# Nanobody design against a Flavobacteriales DUF4177 protein

The target is a DUF4177 domain-containing protein from a Flavobacteriales bacterium.

Target sequence: MGLGLGAITLLALRPSPQAATYQWKQFSTIESVVPAGLGRSRVITSGPDGQAIEKEMKNFYSIAGINFTNVALNDRTIVETITAYTADGWELFTVTTGVNSPAEDKGGTGIFITRYLFRKAV

Starting nanobody, numbered sequentially along the chain: EVKLVESGGGLVQPGGSLRLSCAASGSLSGFFELGWYRQTPGKQRDLVADILSTGVAFYGDSVKGRFTISRDNTKNTVYLQMNSLKPEDTAVYYCYGEGSNNVFYWGQGTQVTVSS

Predicted structure:
């Protein structure tokens, strides 16, 4: 009978909106289509002392042409890296990519850079 | 306090093998990332190997195919199996890790010497 006022008061209260403060973390990939396995494909993360950690990835080209196994292995590496970040509580916020394609090359060469930006609310 | 402690370094002949270990002590619940750098006097540190909590592993160009990194998450321990060792592998090997608290930790280093 007189219990509704107390319950309504509790339901009408909600926490203050959280401050939109985030920590940010990123990894980048460089994937290379340079022929004959001459590319330098990498995952790049921040390491100790603010220095980059450059971790090897597969090049898309081999001596025999495009290596689709390497493409799939890089995809798996990316997914497993994202999985490690999300398991540590990071949310993938955005992915951006860029490409460098040399104008005077024989074609079929280039470098892809992709940035994977994550955030965690504090 | 969290510490990383390396072991297993030493003197070995070319073509030989060593296994390095790095164990974490302290109250940290786990490591997002564990790995090994090496430093030769007068040179910048080289990434040797790195492994994420998912088990995905990465290697430096000069060790690929010869070294294997692995980890035991229940012991917060990382291992480096070093096969087909060469004189150019001579260096101080440092363990590092990023804890679940997002802080990086370094080990003290262990000397690996490859000479006949």
């Amino acid at each position: 009978m007189g219990l509704g006022l107390g319950a309504i008061t509790l339901l009408a209260l909600r926490p203050s909106p959280q401050a939109a403060t985030y920590q940010w973390k990123q990894f980048s990939t460089i994937e290379s289509v340079v022929p004959a396995g001459l590319g330098r494909s990498r995952v790049i993360t921040s390491g100790p002392d603010g220095q980059a950690i450059e971790k090897e990835m597969k090049n898309f080209y081999s001596i025999a042409g495009i290596n689709f196994t390497n493409v799939a292995l890089n995809d798996r590496t990316i997914v497993e890296t994202i999985t490690a970040y999300t398991a540590d509580g990071w949310e993938l916020f955005t992915v951006t990519t860029g490409v460098n394609s040399p104008a005077e090359d024989k074609g079929g060469t280039g470098i892809f850079i992709t940035r994977y930006l994550f955030r965690k609310a504090v | 306090e969290v510490k990383l402690v390396e072991s297993g370094g030493g003197l070995v002949q070319p073509g030989g093998s060593l296994r390095l270990s790095c164990a974490a002590s302290g109250s940290l619940s786990g490591f997002f990332e564990l790995g090994w750098y090496r430093q030769t006097p007068g040179k910048q540190r080289d990434l040797v190997a790195d492994i994420l909590s998912t088990g995905v592993a990465f290697y430096g160009d000069s060790v690929k195919g010869r070294f294997t990194i692995s980890r035991d998450n229940t012991k917060n321990t990382v291992y480096l199996q070093m096969n087909s060792l060469k004189p150019e592998d001579t260096a101080v090997y440092y363990c590092y890790g990023e804890g679940s608290n997002n802080v990086f930790y370094w080990g003290q280093g262990t000397q690996v010497t490859v000479s006949s």

Every structure and binding outcome here was predicted by computation, and none was measured.

## CDR2 between the target's strands and helix

Step 1 made F58->E in the binder's CDR2, where the phenylalanine lay against target V43, K55 and T77. With this substitution the target was predicted to find the nanobody a looser partner, and the starting design remained the running best. The variant could not be placed reliably on the target. Glutamate might have paired with target K55, but the site probably depended more on a ring covering nonpolar surface, including the lysine's hydrocarbon stem.

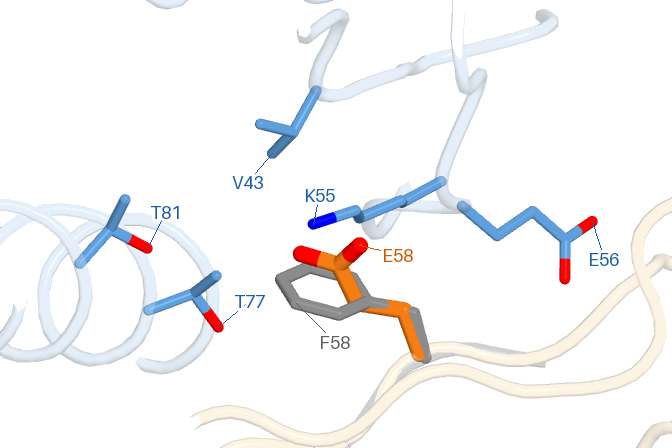
F58->E, laid onto the earlier pose near target V43, K55 and T77, with the old side chain gray, the new one orange and target residues blue. In every panel, a dashed line is a polar contact in that particular model; the text goes by what most predictions agree on, which may be fewer bonds.

Step 2 combined F58->N/Y96->L, replacing the same ring and a CDR3 tyrosine that rested on target I53. With these substitutions, the binder likely ranked far below the running best. No dependable pose emerged. Losing both aromatic side chains plausibly stripped away too much packing, though their shares could not be separated.

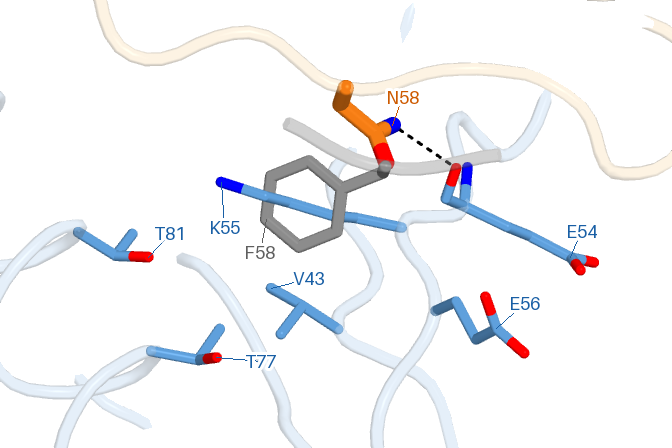
F58->N beside target V43, K55 and T77.

Step 3 tried L52->V at a CDR2 leucine that contacted T81 and A84 on the target's helix. The computed outcome was a large loss of binding, with no trustworthy model of the complex. Valine is shorter and branches next to the backbone, so it may have filled the space against the helix poorly.

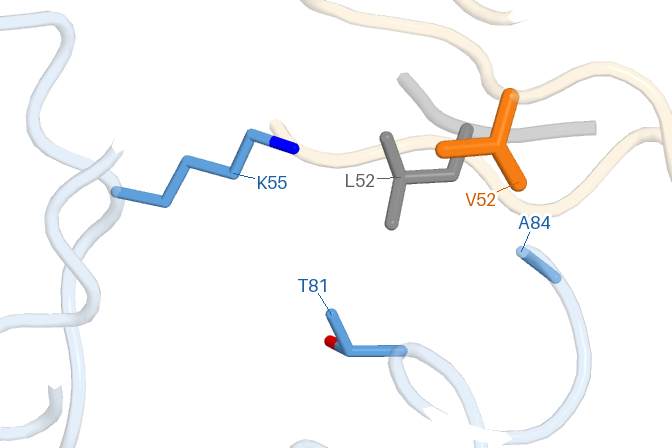
L52->V near target K55, T81 and A84.

## Around target A84 and along CDR3

Step 4 introduced E33->M/S53->N. Binder E33, in CDR1, had formed a salt bridge with target K55, while binder S53, in CDR2, only grazed target A84. Set against the running best, the variant showed superior predicted binding, and both substitutions were carried forward. M33 made no lasting contact, but binder N53 packed against target A84 and hydrogen-bonded to its backbone. Binder S100 also gained a hydrogen bond to target D88. The longer reach of asparagine was a plausible explanation, although neither substitution was tested alone.

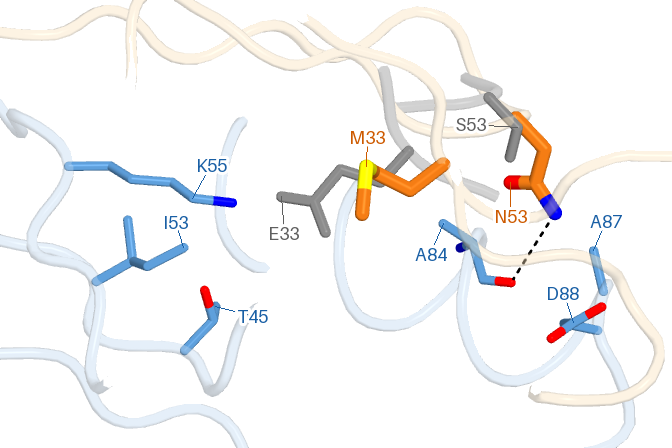
E33->M/S53->N with target I53, K55, A84 and D88.

Step 5 made N53->F/F104->A, changing that asparagine at target A84 and a CDR3 ring lying on target G47 and P48. With this pair engineered in, the target was expected to find the binder a much looser partner. The binding mode became uncertain. A phenylalanine side chain cannot donate the hydrogen bond, and alanine would leave the glycine and proline largely uncovered, so either could have been responsible.

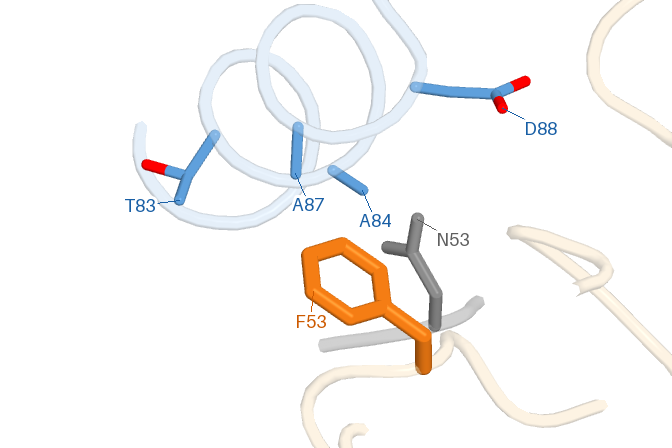
N53->F beside target T83, A84, A87 and D88.

Step 6 paired L52->W/N102->G. The leucine was by then touching target A84, and the CDR3 asparagine hydrogen-bonded to target Q23. So modified, the binder likely ranked alongside the running best, which was retained. W52 reached both T81 and A84 on the target, G102 had no stable contact, and binder S100 gained a backbone hydrogen bond to target K120. Meanwhile, binder N53 and F58 lost their packing on target A84 and V43, respectively, and binder D61 lost its salt bridge to target R42. Position 52 appeared to have room for a large ring, with gains and losses perhaps cancelling.

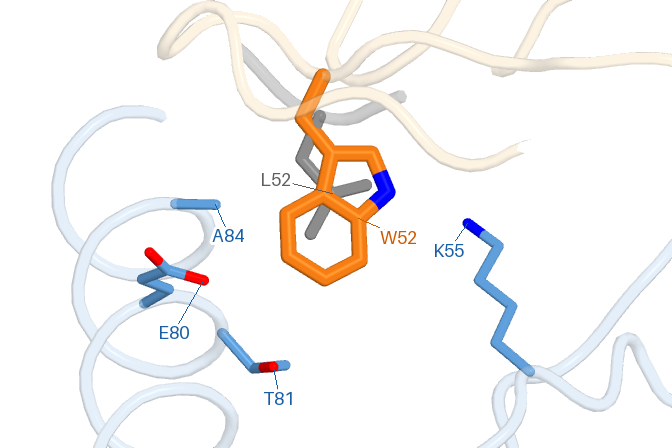
L52->W near target E80, T81 and A84.

## The helix face and the area around target K25

Step 7 introduced V56->L/E98->Y. The CDR2 valine sat against target E80, and the CDR3 glutamate formed a salt bridge with target K25. The predicted outcome was a severe loss of binding, and no convincing pose was obtained. Tyrosine removed the charge that complemented the lysine and added bulk, making it a suspect, but this pair alone could not establish the cause.

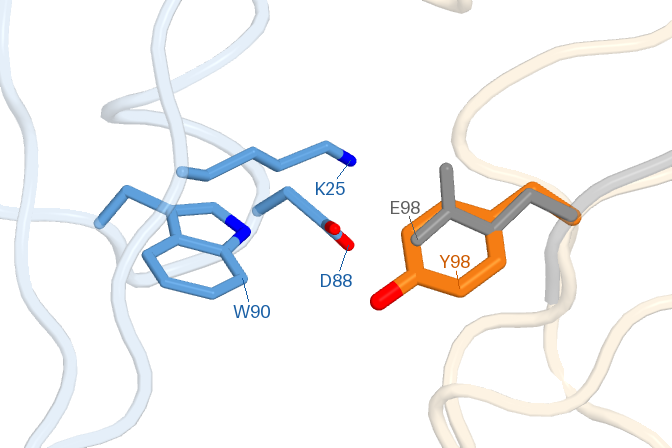
E98->Y, laid onto the earlier pose near target K25, D88 and W90.

Step 8 tested V56->L by itself, again changing the valine next to target E80. Compared with the running best, this variant's modelled binding was superior, and it became the new running best. L56 still contacted target E80, while binder N102 gained packing on target W90 and binder F58 lost it on target V43. Leucine may have fitted the helix better, though the contacts did not clearly explain the gain. The result did point to E98->Y as the damaging part of step 7.

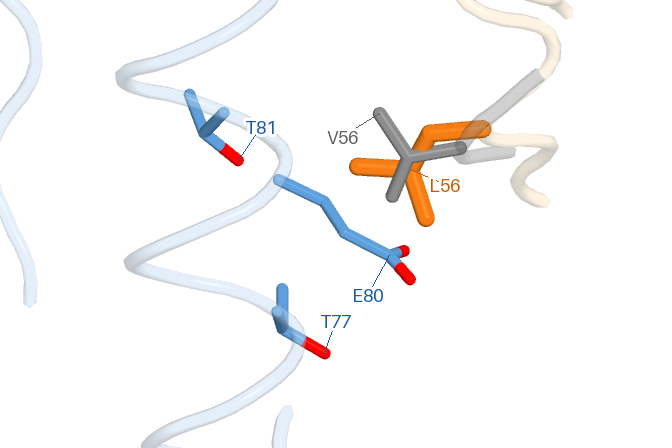
V56->L beside target T77, E80 and T81.

Step 9 made E98->D/N102->R, altering the acid paired with target K25 and the asparagine on target W90. With both in place, the target was predicted to find the binder a looser partner. Yet D98 kept the salt bridge, R102 packed on target W90 and hydrogen-bonded to the backbone of target W24, and binder F58 regained target V43. These contacts did not account for the decline. The shorter acid may have strained the loop, or the arginine may have brought unwelcome positive charge near target K25.

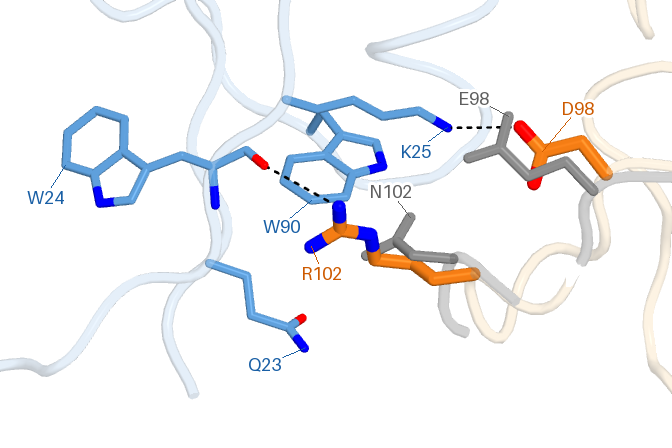
E98->D/N102->R with target Q23, W24, K25 and W90.

Step 10 revisited L52->V in the updated binder, where the leucine rested on target A84. With valine there, the binder likely ranked below the running best. V52 still touched that alanine, but neighbouring binder N53 and T54 lost their packing on target A84 and T83, respectively. Together with steps 3 and 6, this suggested that position 52 needed at least leucine's reach to seat CDR2 on the helix.

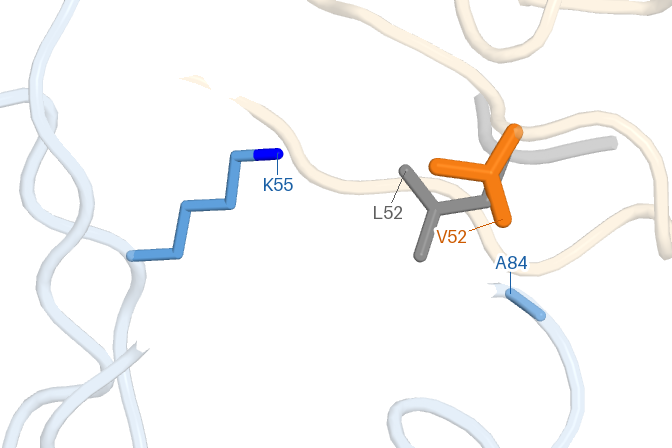
L52->V near target K55 and A84.

## CDR1, CDR3 and the target's strands

Step 11 combined F32->W/F104->L. Binder F32, in CDR1, nestled among target K25, A84, Y85 and D88, while binder F104 covered target G47 and P48. The computed outcome was a large drop in binding, and the complex could not be modelled with confidence. Tryptophan may have crowded the first site, or leucine may have lacked the flat face suited to the second.

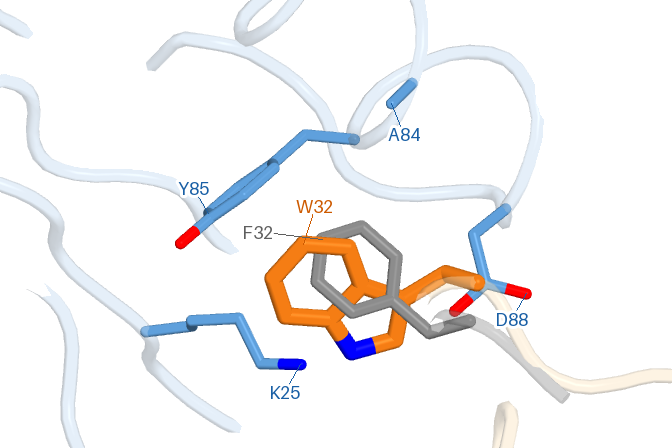
F32->W among target K25, A84, Y85 and D88.

Step 12 made N53->S/F104->Y, restoring serine where asparagine bonded to target A84 and adding a hydroxyl to the ring on target G47 and P48. Against the running best, the variant's predicted binding was inferior. Binder S53 hardly reached A84, and binder S100 lost its hydrogen bond to target D88. Y104 kept the ring's packing and hydrogen-bonded to the backbone of target S46, while binder L52 and L56 picked up target T81 and T77, respectively. The lost bonds to the helix may have mattered, but the tyrosine could also have contributed.

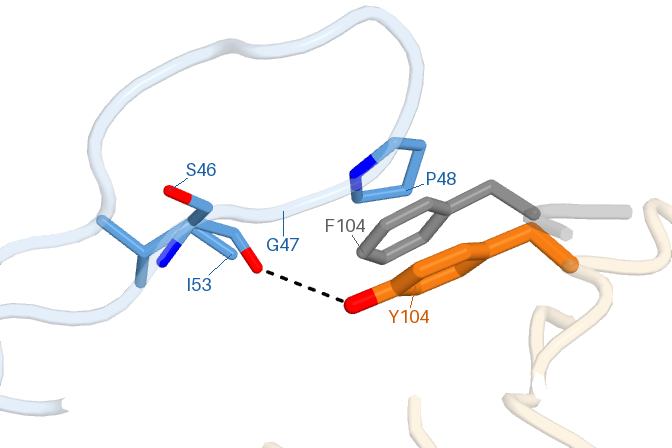
F104->Y beside target S46, G47 and P48.

Step 13 paired F32->I/E98->Y, replacing the ring among target K25, A84, Y85 and D88 and the acid that bridged to K25. With these engineered in, the target was expected to find the binder a far looser partner. No reliable pose was found. Since E98->Y had already been implicated, the step said little about isoleucine at position 32.

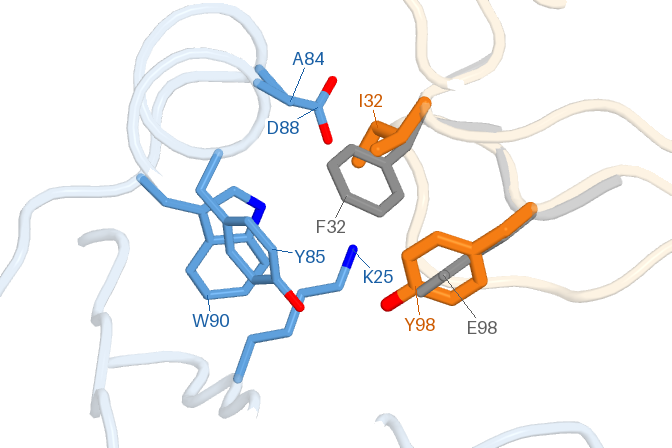
F32->I/E98->Y, laid onto the earlier pose near target K25, A84, Y85, D88 and W90.

Step 14 introduced F58->L/N102->W. The phenylalanine lay on target K55 and T77, and the asparagine on target W90. With this pair, the binder likely ranked far below the running best, and its placement was again unresolved. Tryptophan may have been too large for its site. However, every variant lacking F58 had fared worse, consistent with a need for that ring.

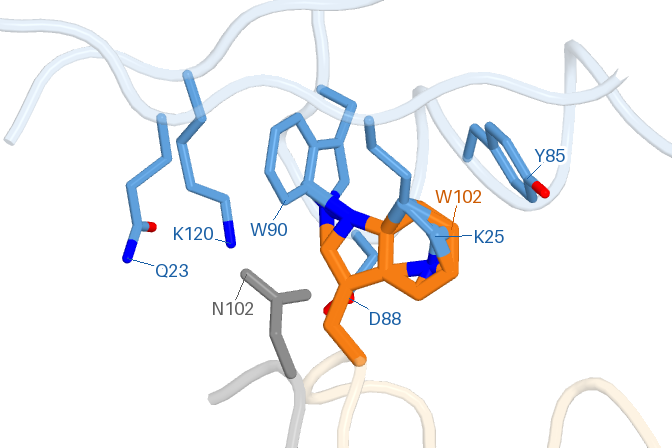
N102->W near target Q23, K25, W90 and K120.

Step 15 isolated F104->Y at the ring covering target G47 and P48. The predicted outcome was a loss of binding. As in step 12, tyrosine preserved the packing and hydrogen-bonded to the backbone of target S46. That bond may not have repaid the cost of removing water from the hydroxyl. This substitution could also explain step 12, leaving the effect of N53->S unsettled.

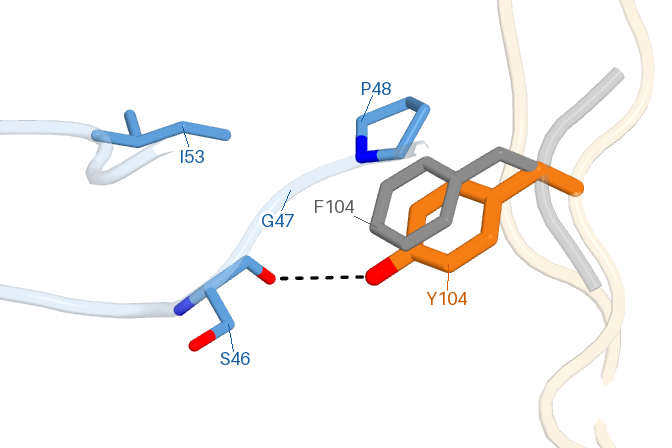
F104->Y with target S46, G47, P48 and I53.

Step 16 made F32->L/M33->R in CDR1. The phenylalanine contacted target K25, A84, Y85 and D88, whereas the methionine had no consistent partner. Set against the running best, the variant was computed to bind better, and both substitutions were kept. L32 retained the ring's partners, and R33 packed on target I53 while hydrogen-bonding to target T45 and the backbone of target S46.

The binder's framework also engaged, with Y37 on target P48, L47 on target I53 and R45 in a salt bridge with target D49. In exchange, binder D50 lost its salt bridge to target K55, and binder L56 and F58 lost packing on target E80 and T77, respectively. Arginine's long, hydrogen-bonding side chain plausibly helped anchor the strands, but its effect was not separated from that of leucine.

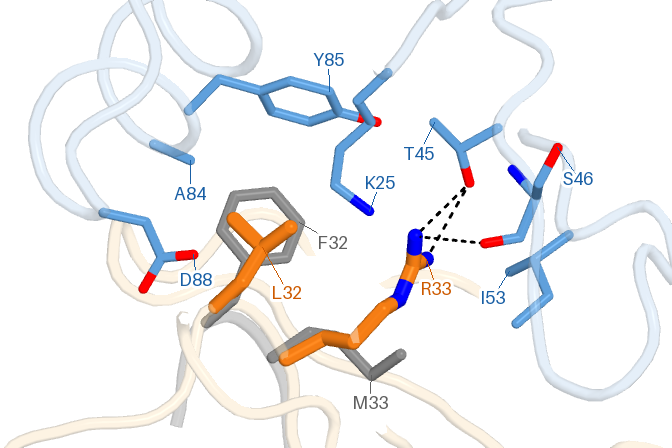
F32->L/M33->R with target K25, T45, S46, I53, A84, Y85 and D88.

## What the target wants from a binder

The best design overall came from step 16 and differed from the start by F32->L/E33->R/S53->N/V56->L. Its interface was modelled confidently, and it was predicted to bind far better than the starting nanobody.

Final sequence: EVKLVESGGGLVQPGGSLRLSCAASGSLSGFLRLGWYRQTPGKQRDLVADILNTGLAFYGDSVKGRFTISRDNTKNTVYLQMNSLKPEDTAVYYCYGEGSNNVFYWGQGTQVTVSS

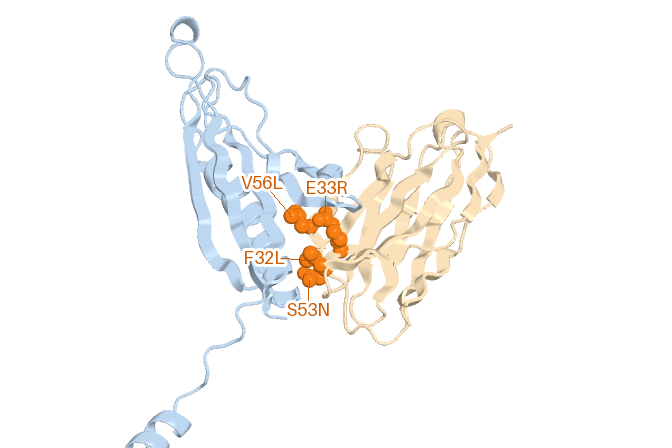
The whole final complex, with the target pale blue, the binder pale orange and side chains that differ from the start as orange spheres.

Along the target's helix, the predictions favored leucine at binder positions 52 and 56, with the latter lying on target K55 and T77 in the final model. They also favored a design with a medium-sized hydrophobic residue at 32 and asparagine at 53 bonding to the backbone of target A84. On the strands, they favored phenylalanine at 58 over target T45, I53, E54 and K55, and phenylalanine at 104 over target G47 and P48, a patch shared with binder Y37, Y96 and W106. The preferred polar anchors were binder E98 opposite target K25 and binder R33 reaching target T45 and S46, although the evidence for positions 32, 33 and 53 came only from paired substitutions.

The predictions argued most directly against valine at 52, glutamate at 58 and tyrosine at 98 or 104. Paired substitutions also counselled caution with other replacements of either phenylalanine, and with bulky residues at 32, 53 or 102. An added hydrogen bond did not by itself ensure better predicted binding.